The target was a Stenotrophomonas protein containing a peptidase S24/S26A/S26B/S26C domain, and the binder a helical miniprotein of 65 residues.

Target sequence: MGDVCMSTQPHPQIQSYPSPVLMPPPNGQAYVLVRDNLNAPTFEIGDVLQVDLSVVRCRWDGVYVIELNGRQIVRRVQVRPGKNGRPSFYVFTTSNRDLGFFVELDDLIVLGEVKTVCCVRSVS

Starting binder: GEIAMQLASMEWLFENQGPDNEALEKTVEKYKALIEKKDEEEANSLFWEFLYEKRKAMLAAEDAQ

Structure prediction before any mutation:
């Protein structure tokens, strides 16, 4: 008996639906578009970052959205021992650790922590 | 593009912020109005201003603990 369920509606279990669906951001996160190539190749123009907005201080090494000179930028930030028992922060592009700079605790403006990068790549 | 992603981020946060979302609701409405006027630079600035305000609120809440 080969009665196949042929009149089934779209049977998603049998068919693959390749659809580019933009998922809503995870709770407490925002999408941030990469607008420059200063962190290439780790983050390239057109990549979408998922940024954890609950992170407003750099308490551990990571990649953050910060403010510098009135602009929002993406940088790797490392917590370093500072003088007087307070932390200092080494801020650098993901591509060039040697050209970073230090920022004091009160001067570091953290807008969120990058958790995920969604990369767009050519398929050829 | 970017506008759709920023709006999705703001609207999702609005729907999931919990009991006090009046300021967020006003910001989303203003953002939509700017997009209807095709003022994308100002809309982008409003998105970041929203994030600055959220950061300030979170820091104030931490200091109150």
């Amino acid at each position: 008996m080969g009665d196949v369920c042929m009149s089934t509606q779209p049977h998603p279990q049998i068919q693959s639906y390749p659809s580019p669906v933009l998922m809503p951001p995870p709770n407490g996160q925002a999408y941030v578009l990469v607008r420059d190539n200063l962190n290439a190749p780790t983050f390239e123009i057109g990549d979408v970052l998922q940024v954890d907005l609950s992170v407003v201080r750099c308490r551990w090494d990571g990649v953050y959205v910060i403010e510098l000179n009135g602009r929002q930028i993406v940088r790797r930030v490392q917590v370093r021992p500072g003088k007087n028992g307070r932390p200092s922060f080494y801020v650098f592009t993901t591509s060039n650790r040697d050209l970073g700079f230090f920022v004091e605790l009160d001067d570091l403006i953290v807008l969120g922590e990058v958790k995920t990068v969604c990369c767009v790549r050519s398929v050829s | 593009g970017e506008i759709a992603m920023q709006l999705a981020s703001m609207e999702w946060l609005f729907e999931n912020q919990g009991p006090d979302n009046e300021a967020l609701e006003k910001t989303v409405e203003k953002y939509k109005a700017l997009i209807e006027k095709k003022d994308e630079e100002e809309a982008n600035s409003l998105f970041w201003e929203f994030l600055y305000e959220k950061r300030k609120a979170m820091l104030a809440a931490e200091d109150a603990q």

The site spanned several strands and their neighboring loops. The binder's first helix lay along the target's proline-rich stretch from P24 to P26 and on to L33, while its third helix covered the target's hydrophobic V32, L53, V56, V65 and L111 and reached R57 and R59. All structures and binding effects described here were computed and would need experimental confirmation. Each variant carried mutations in the binder and was compared with the template, the best design up to that point.

The first variant combined L51P and E62D. Binder L51 had rested on target L53, and binder E62 had formed salt bridges with target R57 and R59. With these mutations, predicted affinity fell sharply, and no reliable bound structure emerged. Proline probably disrupted the third helix, although the shorter reach of aspartate may also have mattered.

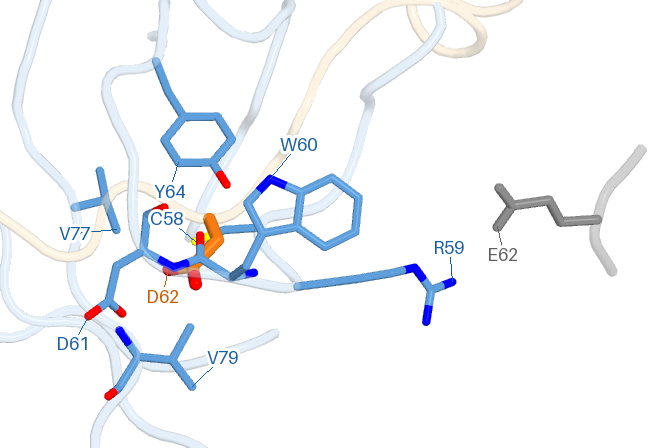
E62D overlaid on the template's pose near target R59, W60 and D61, with the old side chain gray, the new one orange and target residues blue. Throughout, dashed lines are the polar contacts of just the one model drawn; only those that persist from model to model count as bonds in the text.

W12F, F47N and Y52S came next. Binder W12 had covered target P24 through N27, F47 had grazed target A30 and Y31, and Y52 had hydrogen-bonded to target E67 and Q72. The changes seemed to hurt predicted binding badly, leaving the binder's placement uncertain. Shrinking three aromatic residues at once likely removed too much packing surface.

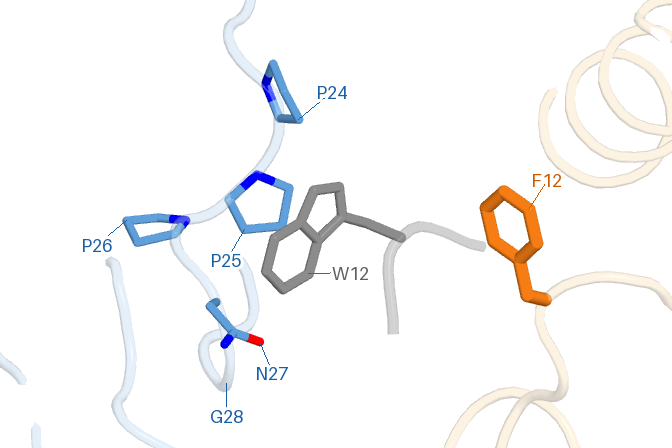
W12F overlaid on the template's pose beside target P24 through G28.

Another variant paired A4E with S9A. Binder A4 had made no lasting contact, whereas S9 had touched target A30 and hydrogen-bonded to the backbone of target Y31. The mutations boosted predicted affinity, and the variant became the template. E4 stayed clear of the target, and A9 only brushed it. Binder L13 and Q17 now reached target S54, Q17 through a backbone hydrogen bond, while E2, M5 and W12 shed some packing. The first helix may have settled differently, though neither mutation was tested alone.

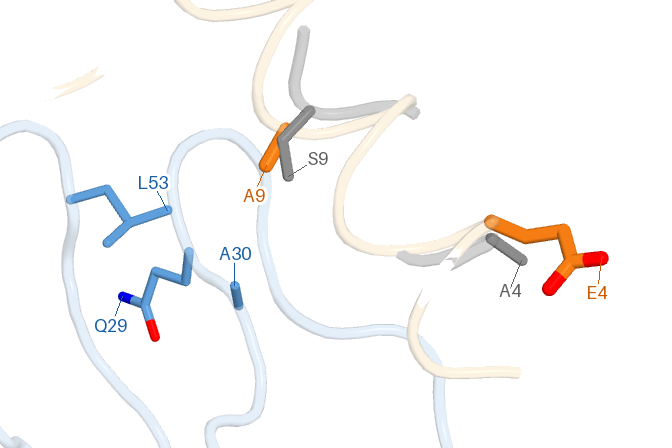
S9A and A4E, with the earlier binder overlaid on the new pose, and target Q29, A30 and L53.

F47Y and M58I altered binder residues that lay against target L53 and V56, respectively. One would expect this variant to bind far more weakly than the template. I58 touched target S54 and V56, but Y47 left target L53, and binder L13 and Q17 lost their hold on target S54. An added hydroxyl or a beta-branched side chain may have disturbed the fit around this loop.

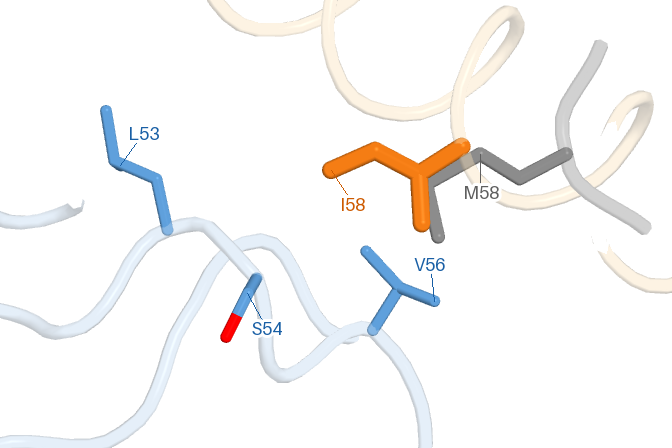
M58I beside target L53, S54 and V56.

L13V was tried with K54R. Binder L13 had nestled against target G28, L53 and S54, and binder K54 had hydrogen-bonded to the backbone of target L53. Modelled binding went down steeply. Arginine preserved the hydrogen bond, but V13 made no persistent contact, and binder F47 slipped off target L53. Valine was plausibly too short to stand in for leucine.

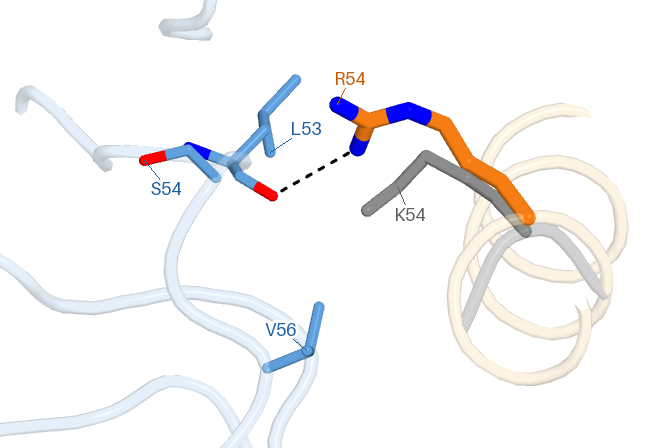
K54R beside target L53, S54 and V56.

A9L and W12S changed an alanine that skimmed target Q29, A30 and L53 and a tryptophan that lay on target N27 and G28. With both in place, affinity was predicted to decrease greatly, and the complex could not be modelled with confidence. Leucine may have crowded a tight space, while serine gave up the indole's broad surface.

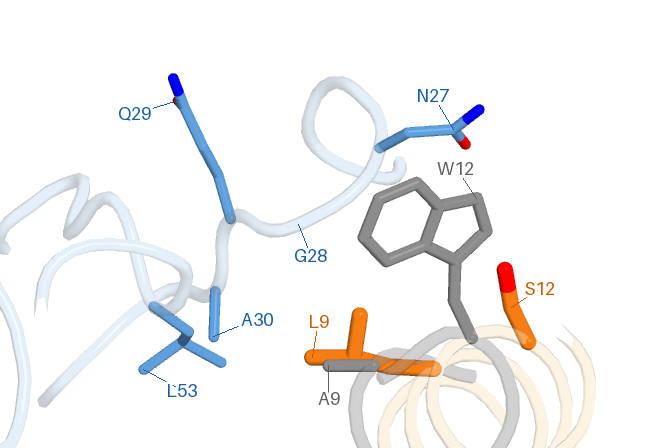
A9L and W12S with target N27 through A30 and L53.

W12Q and Y52N replaced the same tryptophan and a tyrosine that now packed against target E67 and I109. The changes seemed to weaken modelled binding. Q12 hydrogen-bonded to the backbone of target P25 and N52 touched target L111, but binder L13 lost its contacts with target G28, L53 and S54. New polar bonds apparently did not make up for the lost packing.

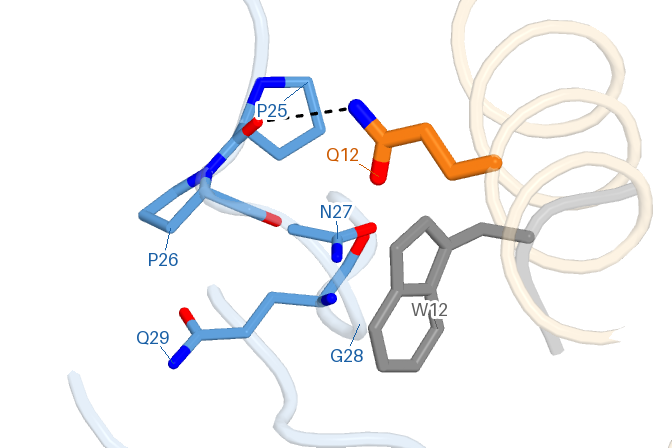
W12Q beside target P25 through Q29.

L13M was paired with L59K, at a binder leucine that leaned on target R57. These mutations severely compromised predicted affinity, and no dependable pose was found. Methionine is hydrophobic but more flexible than leucine, and lysine would have brought positive charge close to an arginine. Either could have been responsible.

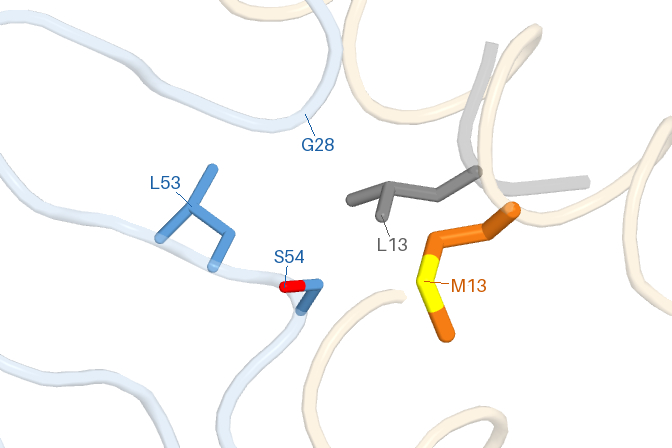
L13M overlaid on the template's pose near target G28, L53 and S54.

L13N and F47H altered two binder residues that both touched target L53. One would expect this variant to bind much less tightly than the template. Its position on the target was unresolved, but the more polar side chains were probably poor partners for the target's leucine.

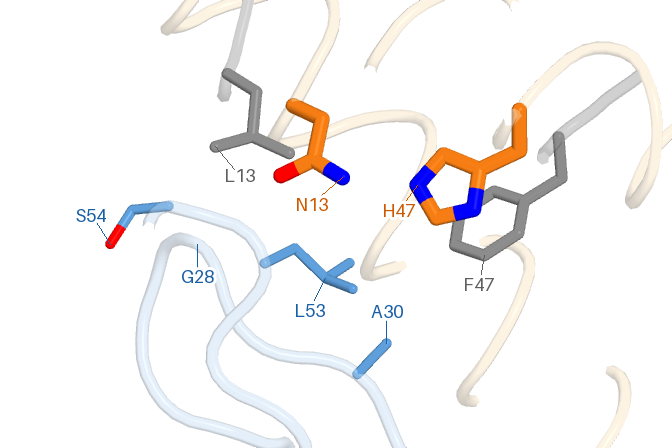
L13N and F47H overlaid on the template's pose near target G28, A30, L53 and S54.

M5F was combined with L59K. Binder M5 had packed against target P25 and Y31, and binder L59 against target R57. Computed binding dropped a long way, again without a credible pose. The recurrence cast suspicion on the lysine, although phenylalanine might also have fitted poorly.

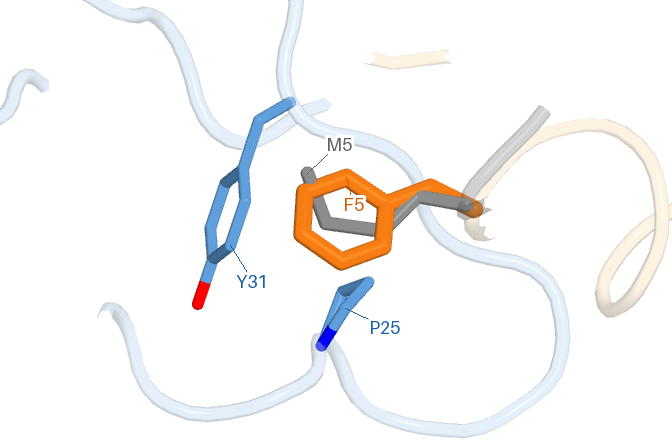
M5F overlaid on the template's pose beside target P25 and Y31.

L13E, F47K and M58K replaced binder residues that together covered target G28, L53, S54 and V56. With this combination, affinity was expected to fall drastically. No well-defined complex resulted, consistent with the cost of stripping water from charged groups to set them against a largely nonpolar patch.

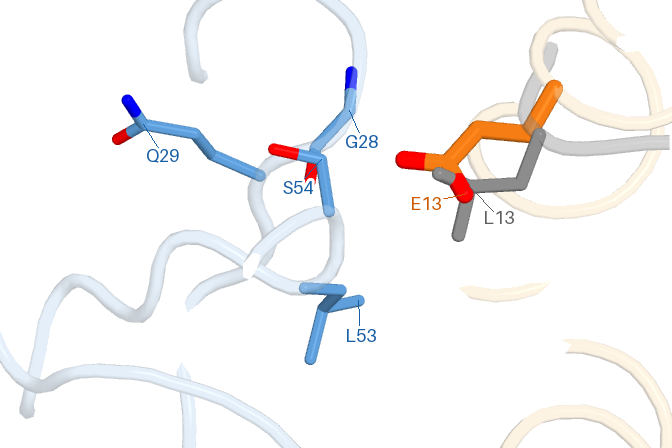
L13E overlaid on the template's pose near target G28, Q29, L53 and S54.

M5H came with Q17K. Binder M5 had touched target P25 and Y31, and Q17, in a binder loop, had hydrogen-bonded to the backbone of target S54. The changes seemed to help predicted binding greatly, and this variant became the template. H5 kept methionine's partners and added target P24, while binder E2 regained target L33. K17 still touched target S54 but made no hydrogen bond. A compact imidazole may suit this proline and tyrosine surface, though the lysine's share was unknown.

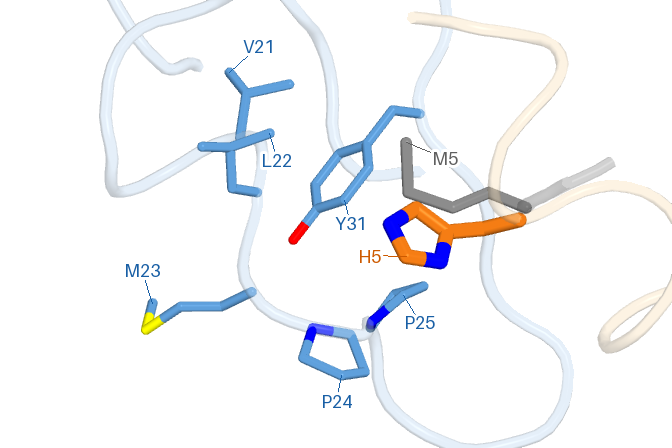
M5H beside target V21 through P25 and Y31.

A9E and M58L changed the alanine that lightly touched target G28 through A30 and the methionine on target V56. The mutations cut predicted affinity heavily. L58 remained on target V56, and E9 hydrogen-bonded to the backbone of target G28 and Q29, yet binder E2, H5 and L13 each lost a packing partner. Making room for glutamate may have displaced the first helix.

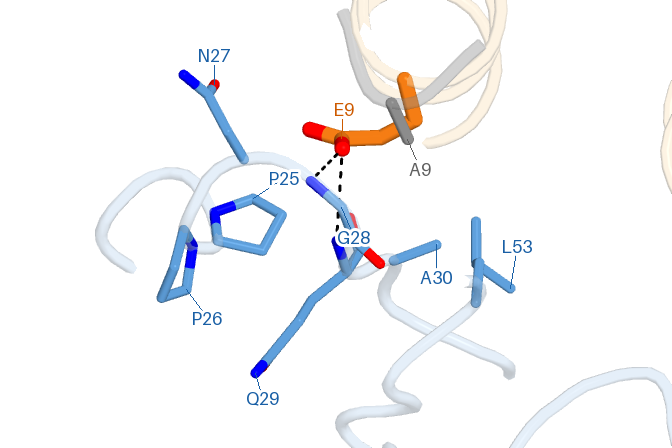
A9E beside target P25 through A30 and L53.

H5M was accompanied by A33P. Binder H5 had rested on target P24, P25 and Y31, while binder A33, in the second helix, had no regular contact. One would expect far weaker binding from this variant than from the template. M5 traded target P24 for A30, and binder E2 lost both target L33 and its salt bridge to target R35. This fitted a preference for histidine, but a proline within a helix could have done damage of its own.

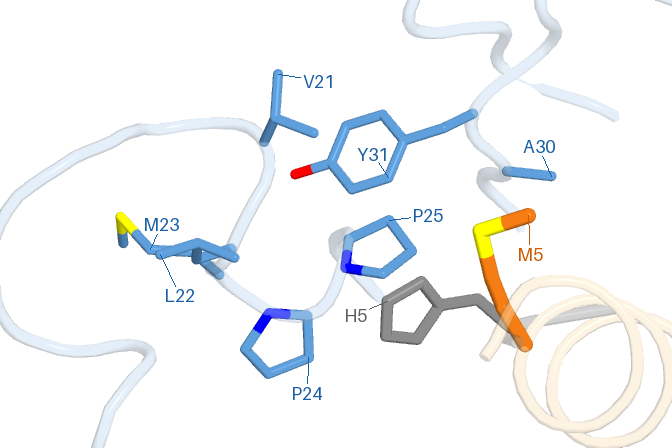
H5M beside target P24, P25, A30 and Y31.

K54I and M58F replaced a binder lysine then just touching target L53 and V56 and the methionine packed on target V56. Predicted binding declined sharply. F58 kept that packing, but I54 had no stable contact, and binder L13 and K17 lost target G28 and S54, respectively. Added hydrophobicity seemingly offered little without a matching shape.

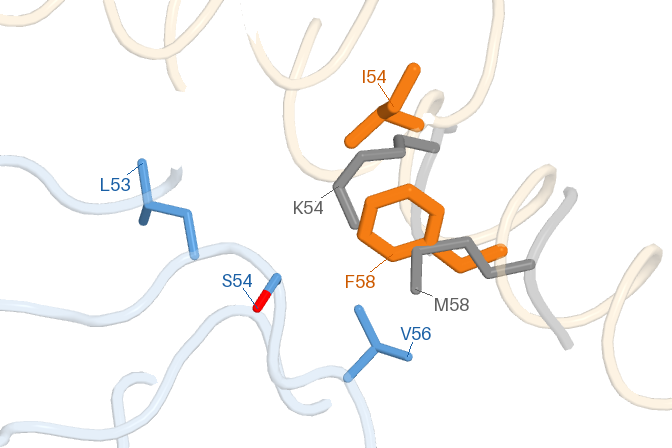
M58F and K54I with target L53, S54 and V56.

P19L, S45R and L59V were introduced together. Of the original binder residues, only L59 had a steady partner, target R57. With these mutations, affinity was predicted to increase, and the variant became the template. L19 and R45 stayed off the target, and V59 still touched target R57. Binder D63 gained a salt bridge to that arginine, and binder R55 gained packing on target L111 and a hydrogen bond to the backbone of target V56, although K17 left target S54. The smaller valine may have let the helix end sit closer, but indirect effects of the other mutations remained possible.

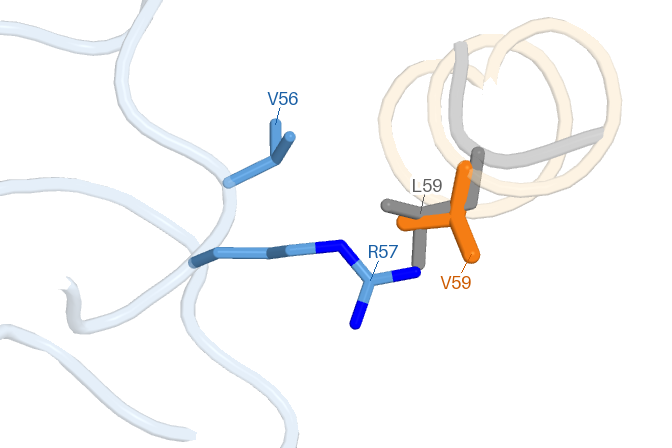
L59V beside target V56 and R57.

L13I and E62F changed the leucine on target G28, L53 and S54 and the glutamate paired with target R57 and R59. The changes seemed to hurt computed binding considerably. I13 retained only target L53, F62 lay on target R57 without either salt bridge, and binder R55 lost its hydrogen bond to target V56. Both the altered branching and the missing charge probably contributed.

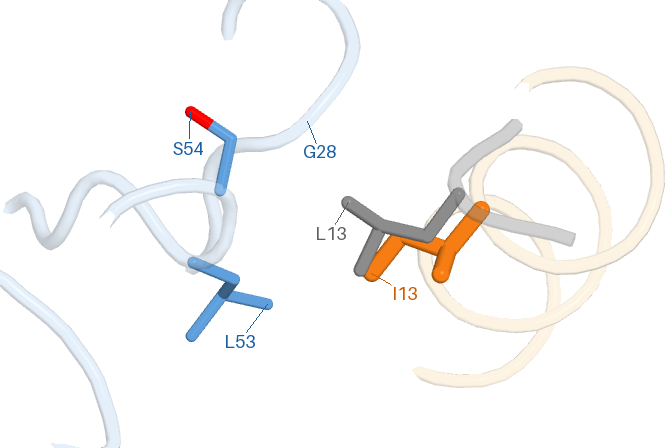
L13I beside target G28, L53 and S54.

The best design overall carried A4E, M5H, S9A, Q17K, P19L, S45R and L59V. It was predicted to bind far better than the starting binder, with a confidently modelled interface.

Final binder: GEIEHQLAAMEWLFENKGLDNEALEKTVEKYKALIEKKDEEEANRLFWEFLYEKRKAMVAAEDAQ

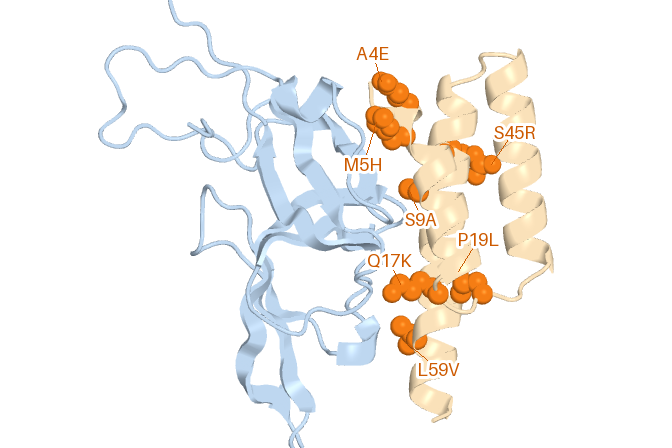
The final complex, with the target pale blue, the binder pale orange and side chains that differ from the start shown as orange spheres.

Because mutations always came in groups, the preferences at individual positions remained inferences. On the binder's first helix, the predictions favored histidine at 5 against target P24, P25 and Y31, a small residue at 9, tryptophan at 12 over target N27 and G28, and leucine at 13. That leucine joined binder F47 and L51 around target L53, and even its conservative replacements appeared only in much poorer variants. On the third helix, they favored tyrosine at 52 against target E67 and I109, lysine at 54 by the backbone of target L53, methionine at 58 on target V56, valine at 59, and acidic residues at 62 and 63 facing the target's arginines. Binder E2, paired with target R35, W48, set among target V32, V65 and L111, and R55, bonded to the target's backbone, also carried the interface but were never varied. The predictions disfavored proline within helices, bulk at binder position 9, lysine near target R57, polar or charged side chains in the cluster around target L53, and new hydrogen bonds gained at the expense of packing.